Client: How does a binder grip a surface where oily side chains lie between charged ones? My target is an NlpC/P60 domain-containing protein from Gammaproteobacteria, and I have a 63-residue minibinder.

Target: MRLNIWPMMVLALLLVGCSGTPKMAPEVPAVAAPIDPVQSDVLFRAFSLIGTPYRYGGSSPDTGFDCSGLIHYVYREAAGMSLPRTTSGLNALQSQAPANALRPGDLVLFAMGGRRVDHAGIYVGEGRFLHAPSTGGRVRVDELQASHWQRTFKGARRVLD

Starting binder: DEEEYESLLDRVRRILKRFKKKKGSRGVKEEVFEELRKIAKKNDADTLRRLVFKEIFDFLDKQ

Predicted complex (target, then binder):
């Protein structure tokens, strides 16, 4: 039985094209994803907090939020969920979300200082996320396609069904 | 349906005009987004919910 080397060479070329290491960079969908009622409630709660001061260790709108404190507050108030209070806890969540198919209410995770995830936000659709950024900042909406956020992105977690 | 849709759009835009991004009352921001949430929940169609959020995003982009 003789297998032609030509078909194997063609197949190998196709595999080489597929073996590239994809970046974990988020992508903006060409068509806006649907927003179900639970996702909607989370987003409205999050938007209502725009302008709230950042506060290290903060967990309330009255005193301010850090990044995971904002997430903890929003999901508790809007969805009755008790998400982890720390970025390491959020990173340990097992429900991965694909970076090229983010949905409103997914958590987006960043490594601002290097390897370890130390920042998080709420994906709000159309390539945007809402977060409490850092000391001196306020809760705001930023774009995932901005170079800083692209460079530091580490993954996403899907916490709404 | 068409008249109801455009009336809803006008109402959403009027509510958003009350939002002030600069330092200001958290109570007003809560009222704005609570009113928008009620509109989005009352309209069961996904298309109308997405309309509300598109108007929010368009508004925020102009700030």
């Amino acid at each position: 039985m003789r297998l032609n080397i030509w078909p194997m060479m063609v197949l190998a070329l196709l595999l080489v094209g597929c073996s590239g290491t994809p970046k974990m960079a988020p992508e903006v969908p060409a068509v806006a994803a649907p927003i179900d009622p639970v996702q909607s409630d989370v987003l409205f709660r999050a938007f209502s907090l725009i302008g709230t001061p950042y506060r290290y260790g903060g967990s309330s709108p009255d005193t301010g939020f850090d990044c995971s404190g904002l997430i903890h507050y929003v999901y508790r108030e809007a969805a009755g969920m008790s998400l982890p209070r720390t970025t390491s806890g959020l990173n340990a969540l097992q429900s991965q979300a694909p970076a090229n198919a983010l949905r409103p209410g997914d958590l987006v995770l960043f490594a601002m200082g290097g390897r370890r995830v130390d920042h998080a936000g709420i994906y709000v659709g159309e390539g945007r996320f809402l977060h409490a950024p850092s000391t001196g900042g306020r809760v705001r909406v930023d774009e995932l396609q901005a170079s800083h956020w692209q460079r530091t992105f580490k993954g996403a977690r899907r916490v709404l069904d | 349906d068409e008249e109801e849709y455009e009336s809803l759009l006008d109402r959403v835009r009027r509510i958003l005009k009350r939002f002030k991004k600069k330092k200001g009352s958290r109570g007003v921001k809560e009222e704005v987004f609570e009113e928008l949430r009620k509109i989005a929940k009352k309209n069961d169609a996904d298309t109308l919910r997405r309309l509300v959020f598109k108007e929010i995003f368009d508004f925020l982009d102009k700030q």

Consultant: It has to cover the oily groups while leaving the charges with partners or water. The target presents Leu43, Phe44 and Phe47 on a helix, Ile35 and Ile50 on flanking loops, and Val124 on a strand, with Asp41, Asp62, Glu126 and Arg128 nearby. The binder faces this mainly with its second and third helices. All structures and binding outcomes here are computed, not measured. Each candidate is compared with the template, the best design so far.

Client: Are D46E and F53H tolerated without loss of affinity?

Consultant: No, predicted affinity falls sharply, and no reliable pose emerges. The binder's loop residue Asp46 touches target Pro34 and hydrogen-bonds to the Ile35 backbone. Its Phe53, in helix 3, lies against target Ile35, Ser40, Leu43, Phe44 and Phe47. Histidine is probably too polar for that oily patch, though either mutation could contribute.

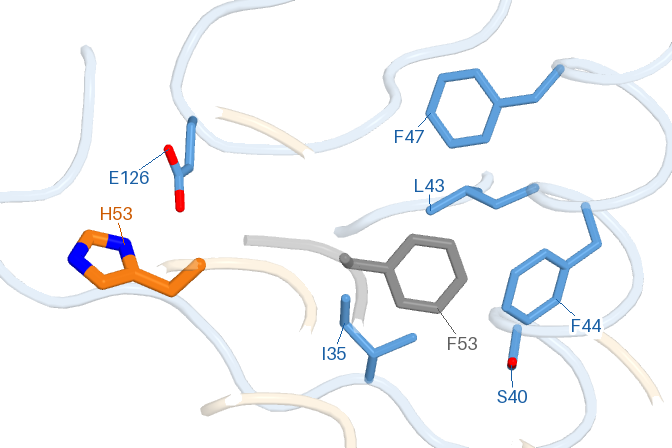
F53H on the template's pose near target Ile35, Leu43, Phe44 and Phe47, with the old side chain gray, the new one orange and target residues blue. The close-ups each come from a single predicted structure, whose polar contacts are dashed; some don't hold up in repeat predictions, and the text doesn't count them.

Client: Are R26A and F57V likely to make the binder stickier?

Consultant: No, likely far less sticky, with no dependable pose. Alanine cannot keep the salt bridge from binder Arg26, in helix 2, to target Asp62. Valine probably falls short of covering target Phe47, Val124, Glu126 and Arg128 as helix 3's Phe57 does.

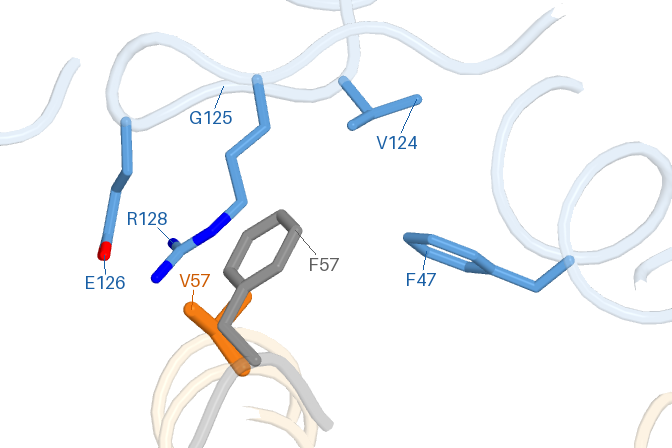
F57V on the template's pose near target Phe47, Val124, Glu126 and Arg128.

Client: Is binding diminished in the R11K, G27E variant?

Consultant: No; predicted binding is enhanced, and this becomes the template. Neither position steadily touches the target before or after, although binder Arg50 gains contact with target Ala32. Replacing glycine may stabilize helix 2, but the contacts offer little explanation.

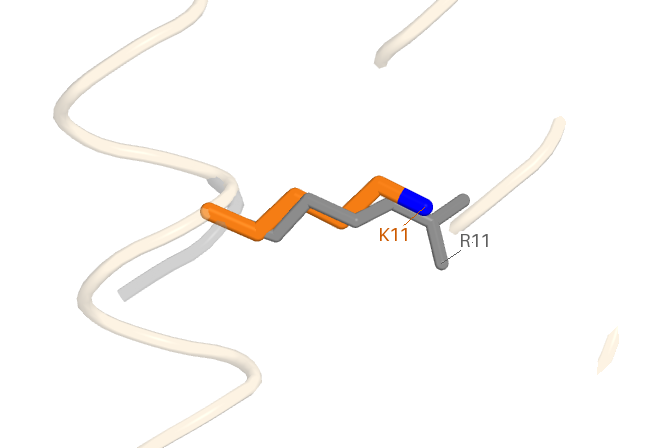
R11K, with no target residue close enough to draw.

Client: Good or bad for binding: R26W with D61Q?

Consultant: Very bad, by prediction, and the pose is uncertain. Both mutations remove a charged partner: binder Arg26 pairs with target Asp62, and binder Asp61, in helix 3, with target Arg128. Tryptophan may also be too bulky beside target Pro61.

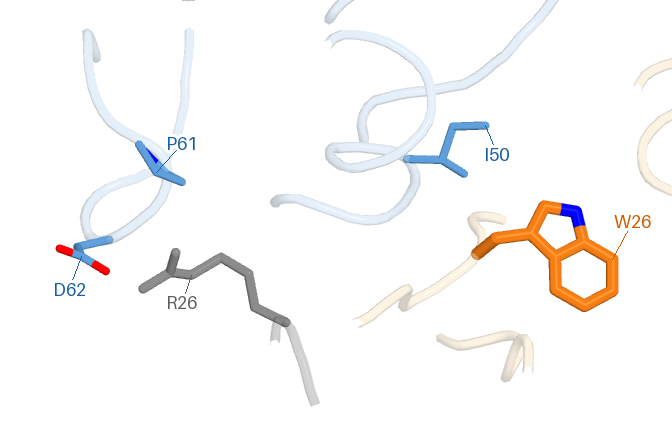
R26W on the template's pose near target Ile50, Pro61 and Asp62.

Client: How do F19L and R50Q change binding?

Consultant: They leave predicted binding about as is, so the template stays. In helix 1, leucine loses Phe19's contact with target Ile50. In helix 3, glutamine only grazes target Ala32, Ala33 and Ile35, where Arg50 rests against Ala32. Binder Asp46 also loses its hydrogen bond, while binder Lys29 gains target Ser48. These peripheral contacts seem negotiable.

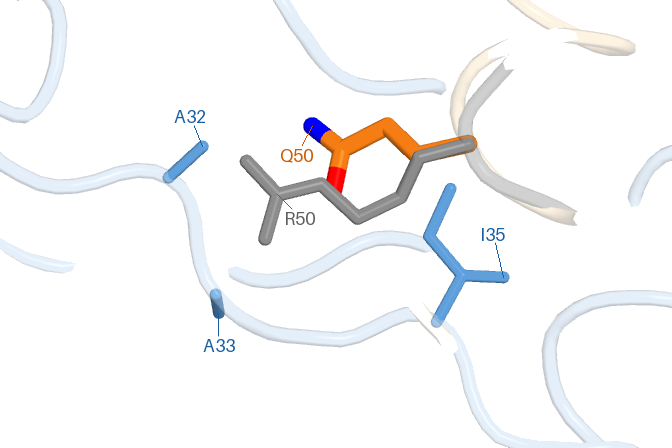
R50Q near target Ala32, Ala33 and Ile35.

Client: Can the binder take R49I and F53K without losing affinity?

Consultant: No, the predicted loss is large, with no trustworthy pose. Binder Arg49, in helix 3, hydrogen-bonds to the target's Ile35 backbone and lies along Asp36 and Pro37. Isoleucine has no side-chain donor, and lysine at 53 would push a charge into the oily patch.

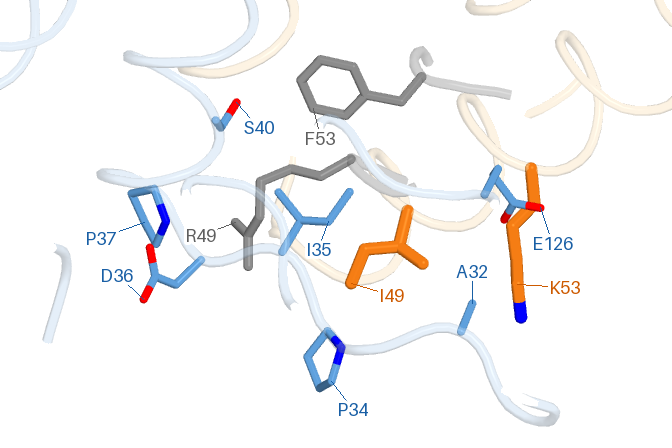
F53K and R49I on the template's pose near target Ile35, Asp36, Pro37 and Ser40.

Client: Should K29V with F53N make it stickier?

Consultant: No, likely much less sticky, and no firm pose is found. Valine cannot make the hydrogen bond from helix 2's Lys29 to the target's Ile50 backbone. Asparagine is another polar replacement for binder Phe53, strengthening the suspicion that this position needs a hydrophobic group.

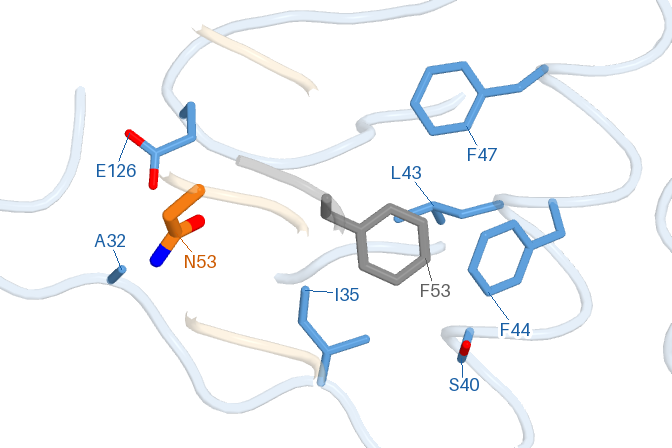
F53N on the template's pose near target Ile35, Leu43, Phe44 and Phe47.

Client: Do L36Y and F57L diminish binding?

Consultant: Yes, predicted binding is greatly diminished, without a convincing pose. Tyrosine may crowd target Phe44, where helix 2's Leu36 rests. Leucine keeps binder position 57 oily but lacks the broad ring that spans target Phe47 and Val124.

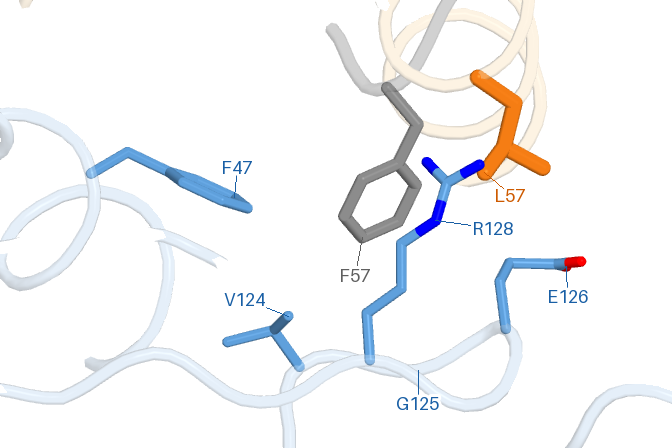
F57L on the template's pose near target Phe47, Val124, Glu126 and Arg128.

Client: E6R with K54S: good or bad?

Consultant: Good, in the prediction, and both carry forward. Binder position 6, in helix 1, stays clear of the target. In helix 3, Lys54 has no steady contact and serine merely brushes target Glu126, so the contacts do not account for the gain.

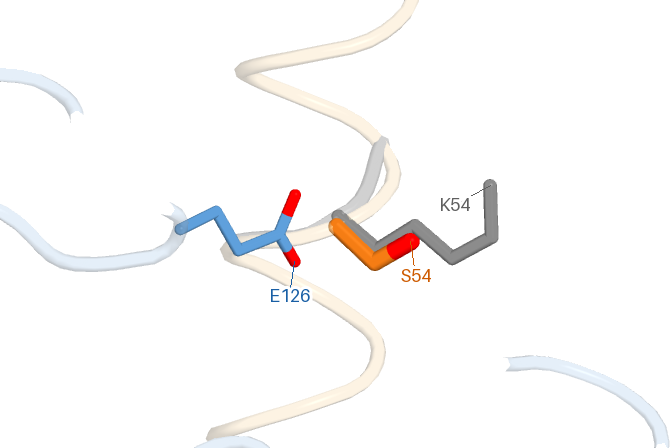
K54S near target Glu126.

Client: What do K38E and D46G do to binding?

Consultant: They boost predicted binding, giving a new template. Binder position 38, in helix 2, has no lasting contact either way. Glycine gives up Asp46's contacts with target Pro34 and Ile35, and binder Arg50 loses Ile35. Perhaps glycine lets the loop turn more easily, since no added contact explains this.

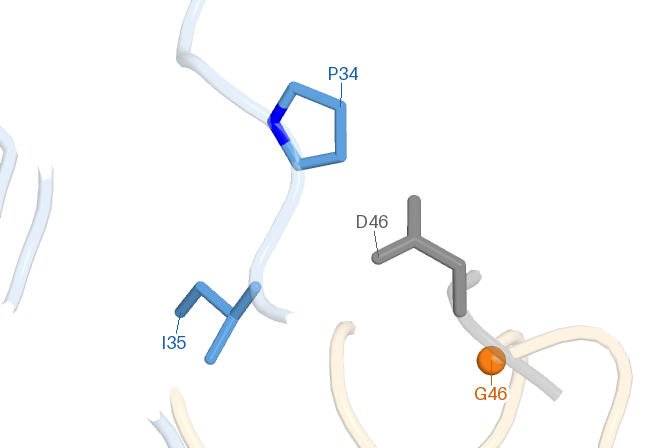
D46G near target Pro34 and Ile35.

Client: Are T47I and F57L tolerated?

Consultant: No, much of the predicted affinity is lost. In helix 3, isoleucine reaches target Pro34 where threonine has no steady contact, and binder Gly46 and Arg50 gain hydrogen bonds to that loop. But Leu57, while keeping target Phe47, Glu126 and Arg128, loses Val124 and Gly125, and binder Val52 leaves target Phe44. Gains at the edge apparently cannot offset looser central packing.

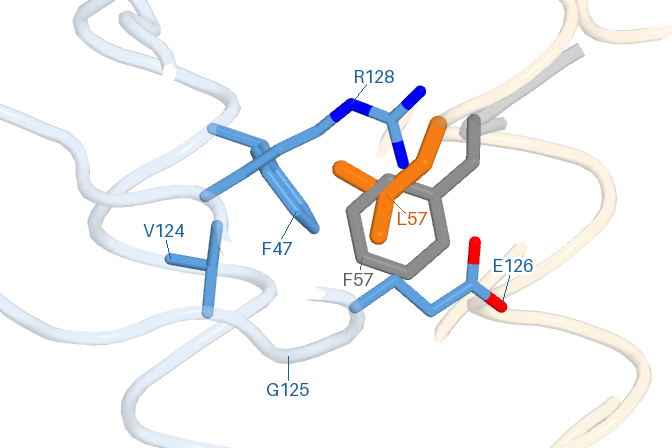
F57L near target Phe47, Val124, Gly125, Glu126 and Arg128.

Client: Is the binder likely to be stickier with R18K and R50A?

Consultant: No, likely far less sticky. Neither arginine steadily contacts the target in this template, nor does the new Lys18 in helix 1. Ala50 settles against target Ile35 and binder Gly46 and Ser54 gain hydrogen bonds, but binder Leu60 loses target Phe47. That may matter, though the size of the drop is unexplained.

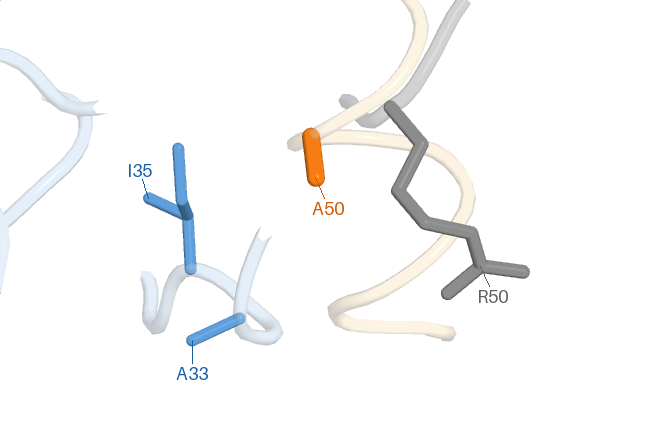
R50A near target Ala33 and Ile35.

Client: Is binding diminished with K22L and F57L?

Consultant: Yes, severely, according to the prediction. Binder position 22, in helix 1, touches nothing steadily with either residue. Leu57 again misses target Val124 and Gly125, and binder Phe19 and Lys21 leave target Ile50, despite new hydrogen bonds elsewhere. F57L fares badly with three different partners, making it the likely cause.

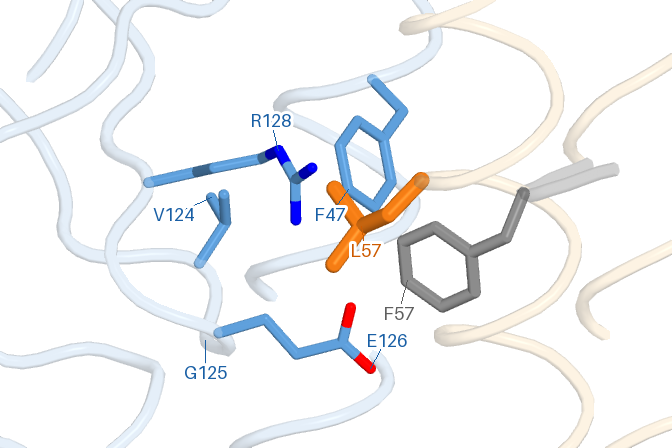
F57L beside target Phe47, Val124, Gly125, Glu126 and Arg128.

Client: Good or bad: E30S and R49L?

Consultant: Predicted to be very bad. In helix 2, serine drops Glu30's light touch on target Ser48. Leu49 rests against target Ile35 but loses Arg49's backbone hydrogen bond and its contact with target Pro37. The pose shifts, and helix 1 leaves target Ile50, suggesting that the arginine helps position the binder.

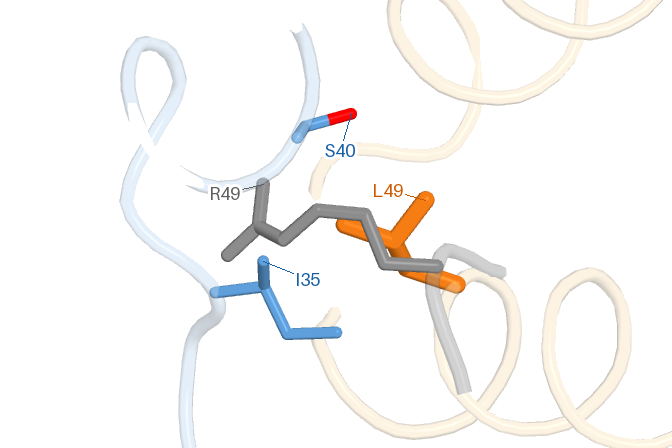
R49L near target Ile35 and Ser40, with the old binder laid onto the new pose.

Client: Briefly, how do L36F and R37E affect binding?

Consultant: They erode predicted binding heavily, leaving no credible pose. Binder Arg37, in helix 2, lies against target Phe44 and forms a salt bridge with Asp41, which glutamate would repel. Phenylalanine in place of binder Leu36 may also crowd target Phe44.

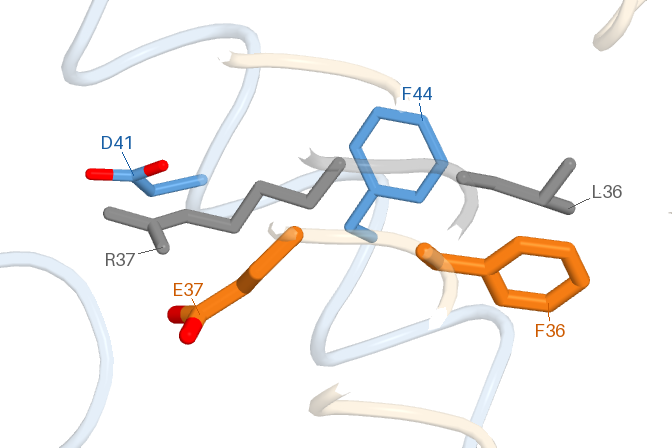
R37E and L36F near target Asp41 and Phe44.

Client: Does affinity survive K29L and R37G?

Consultant: No, predicted affinity drops steeply. Leu29 trades lysine's hydrogen bond for packing against target Ile50. Gly37 loses the bridge to target Asp41, scarcely reaches Phe44 and may weaken the helix. Binder Phe19 and Lys21 also leave target Ile50, and binder Leu60 leaves target Phe47.

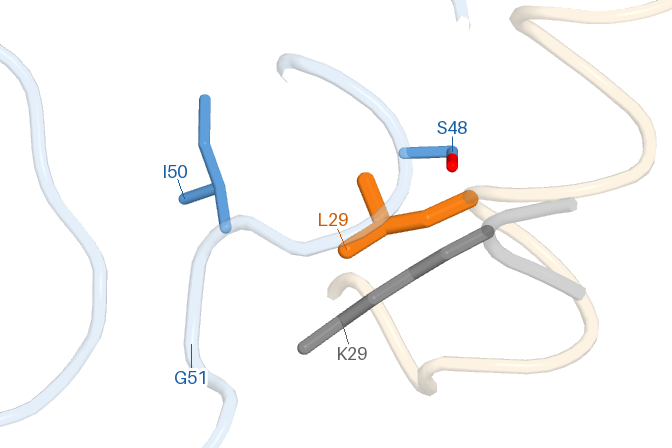
K29L near target Ser48, Ile50 and Gly51.

Client: Are I15L and K29A likely to make it stickier?

Consultant: Yes, likely stickier, and this becomes the template. Binder position 15, in helix 1, stays out of steady contact. Ala29 exchanges the hydrogen bond for packing on target Ile50, perhaps allowing a closer fit. Binder Arg26, Arg49 and Phe57 gain target Thr52, Ser40 and Ile35 respectively. The bridge to target Asp62 disappears, as do contacts from binder Lys21 and Leu36. So that bridge and Lys29's hydrogen bond both look dispensable.

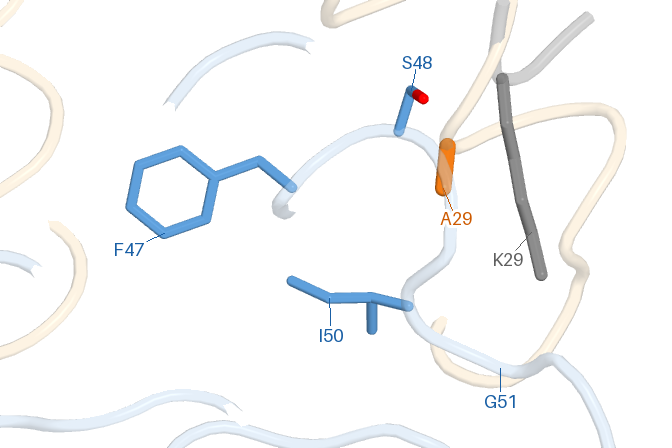
K29A near target Phe47, Ser48, Ile50 and Gly51.

Client: Is binding diminished by G46A and R50A?

Consultant: Yes, predicted binding is plainly diminished. Neither binder position steadily touches the target before or after, so the contacts give no reason. Alanine may constrain the loop, and R50A now appears in two weaker candidates.

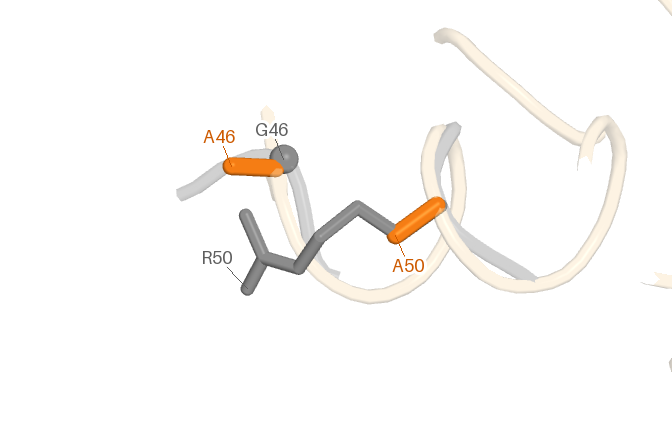
G46A and R50A, with no target residue close enough to draw.

Client: Which design comes out best overall?

Consultant: The template carrying E6R, R11K, I15L, G27E, K29A, K38E, D46G and K54S. It is predicted to bind far better than the start, with a confidently modelled interface.

Final binder: DEEEYRSLLDKVRRLLKRFKKKKGSREVAEEVFEELREIAKKNDAGTLRRLVFSEIFDFLDKQ

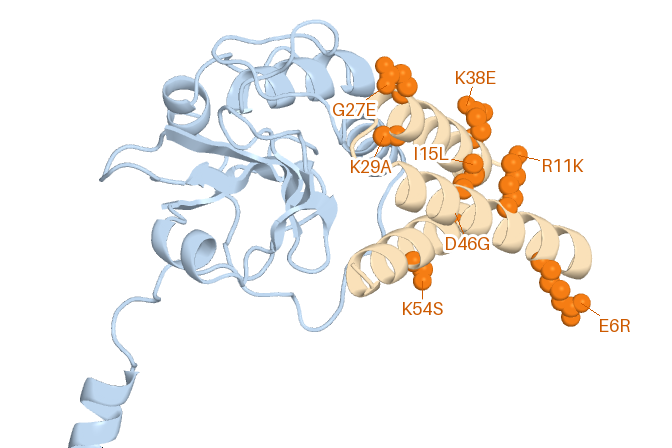
The final complex, with the target pale blue, the binder pale orange and side chains that differ from the start as orange spheres.

Client: So what does this target want from a binder?

Consultant: The predictions favor two phenylalanines at the center: binder Phe53 against target Ile35, Leu43 and Phe44, and Phe57 reaching target Val124 and Gly125. Binder Phe33, Ala40, Val52 and Ile56 cover target Phe44 and Phe47, though none is varied here. Around them, the favored arrangement has binder Arg37 pairing with target Asp41, Arg49 donating a hydrogen bond to the target's Ile35 backbone, and Asp61 facing target Arg128. Small side chains appear to suit binder position 29 and loop position 46.

Because the mutations come in pairs, each individual preference is an inference. Still, the predictions argue against polar residues at binder position 53, smaller aliphatic ones at 57, aromatics at 36, alanine at 50, and giving up the arginines at 37 and 49.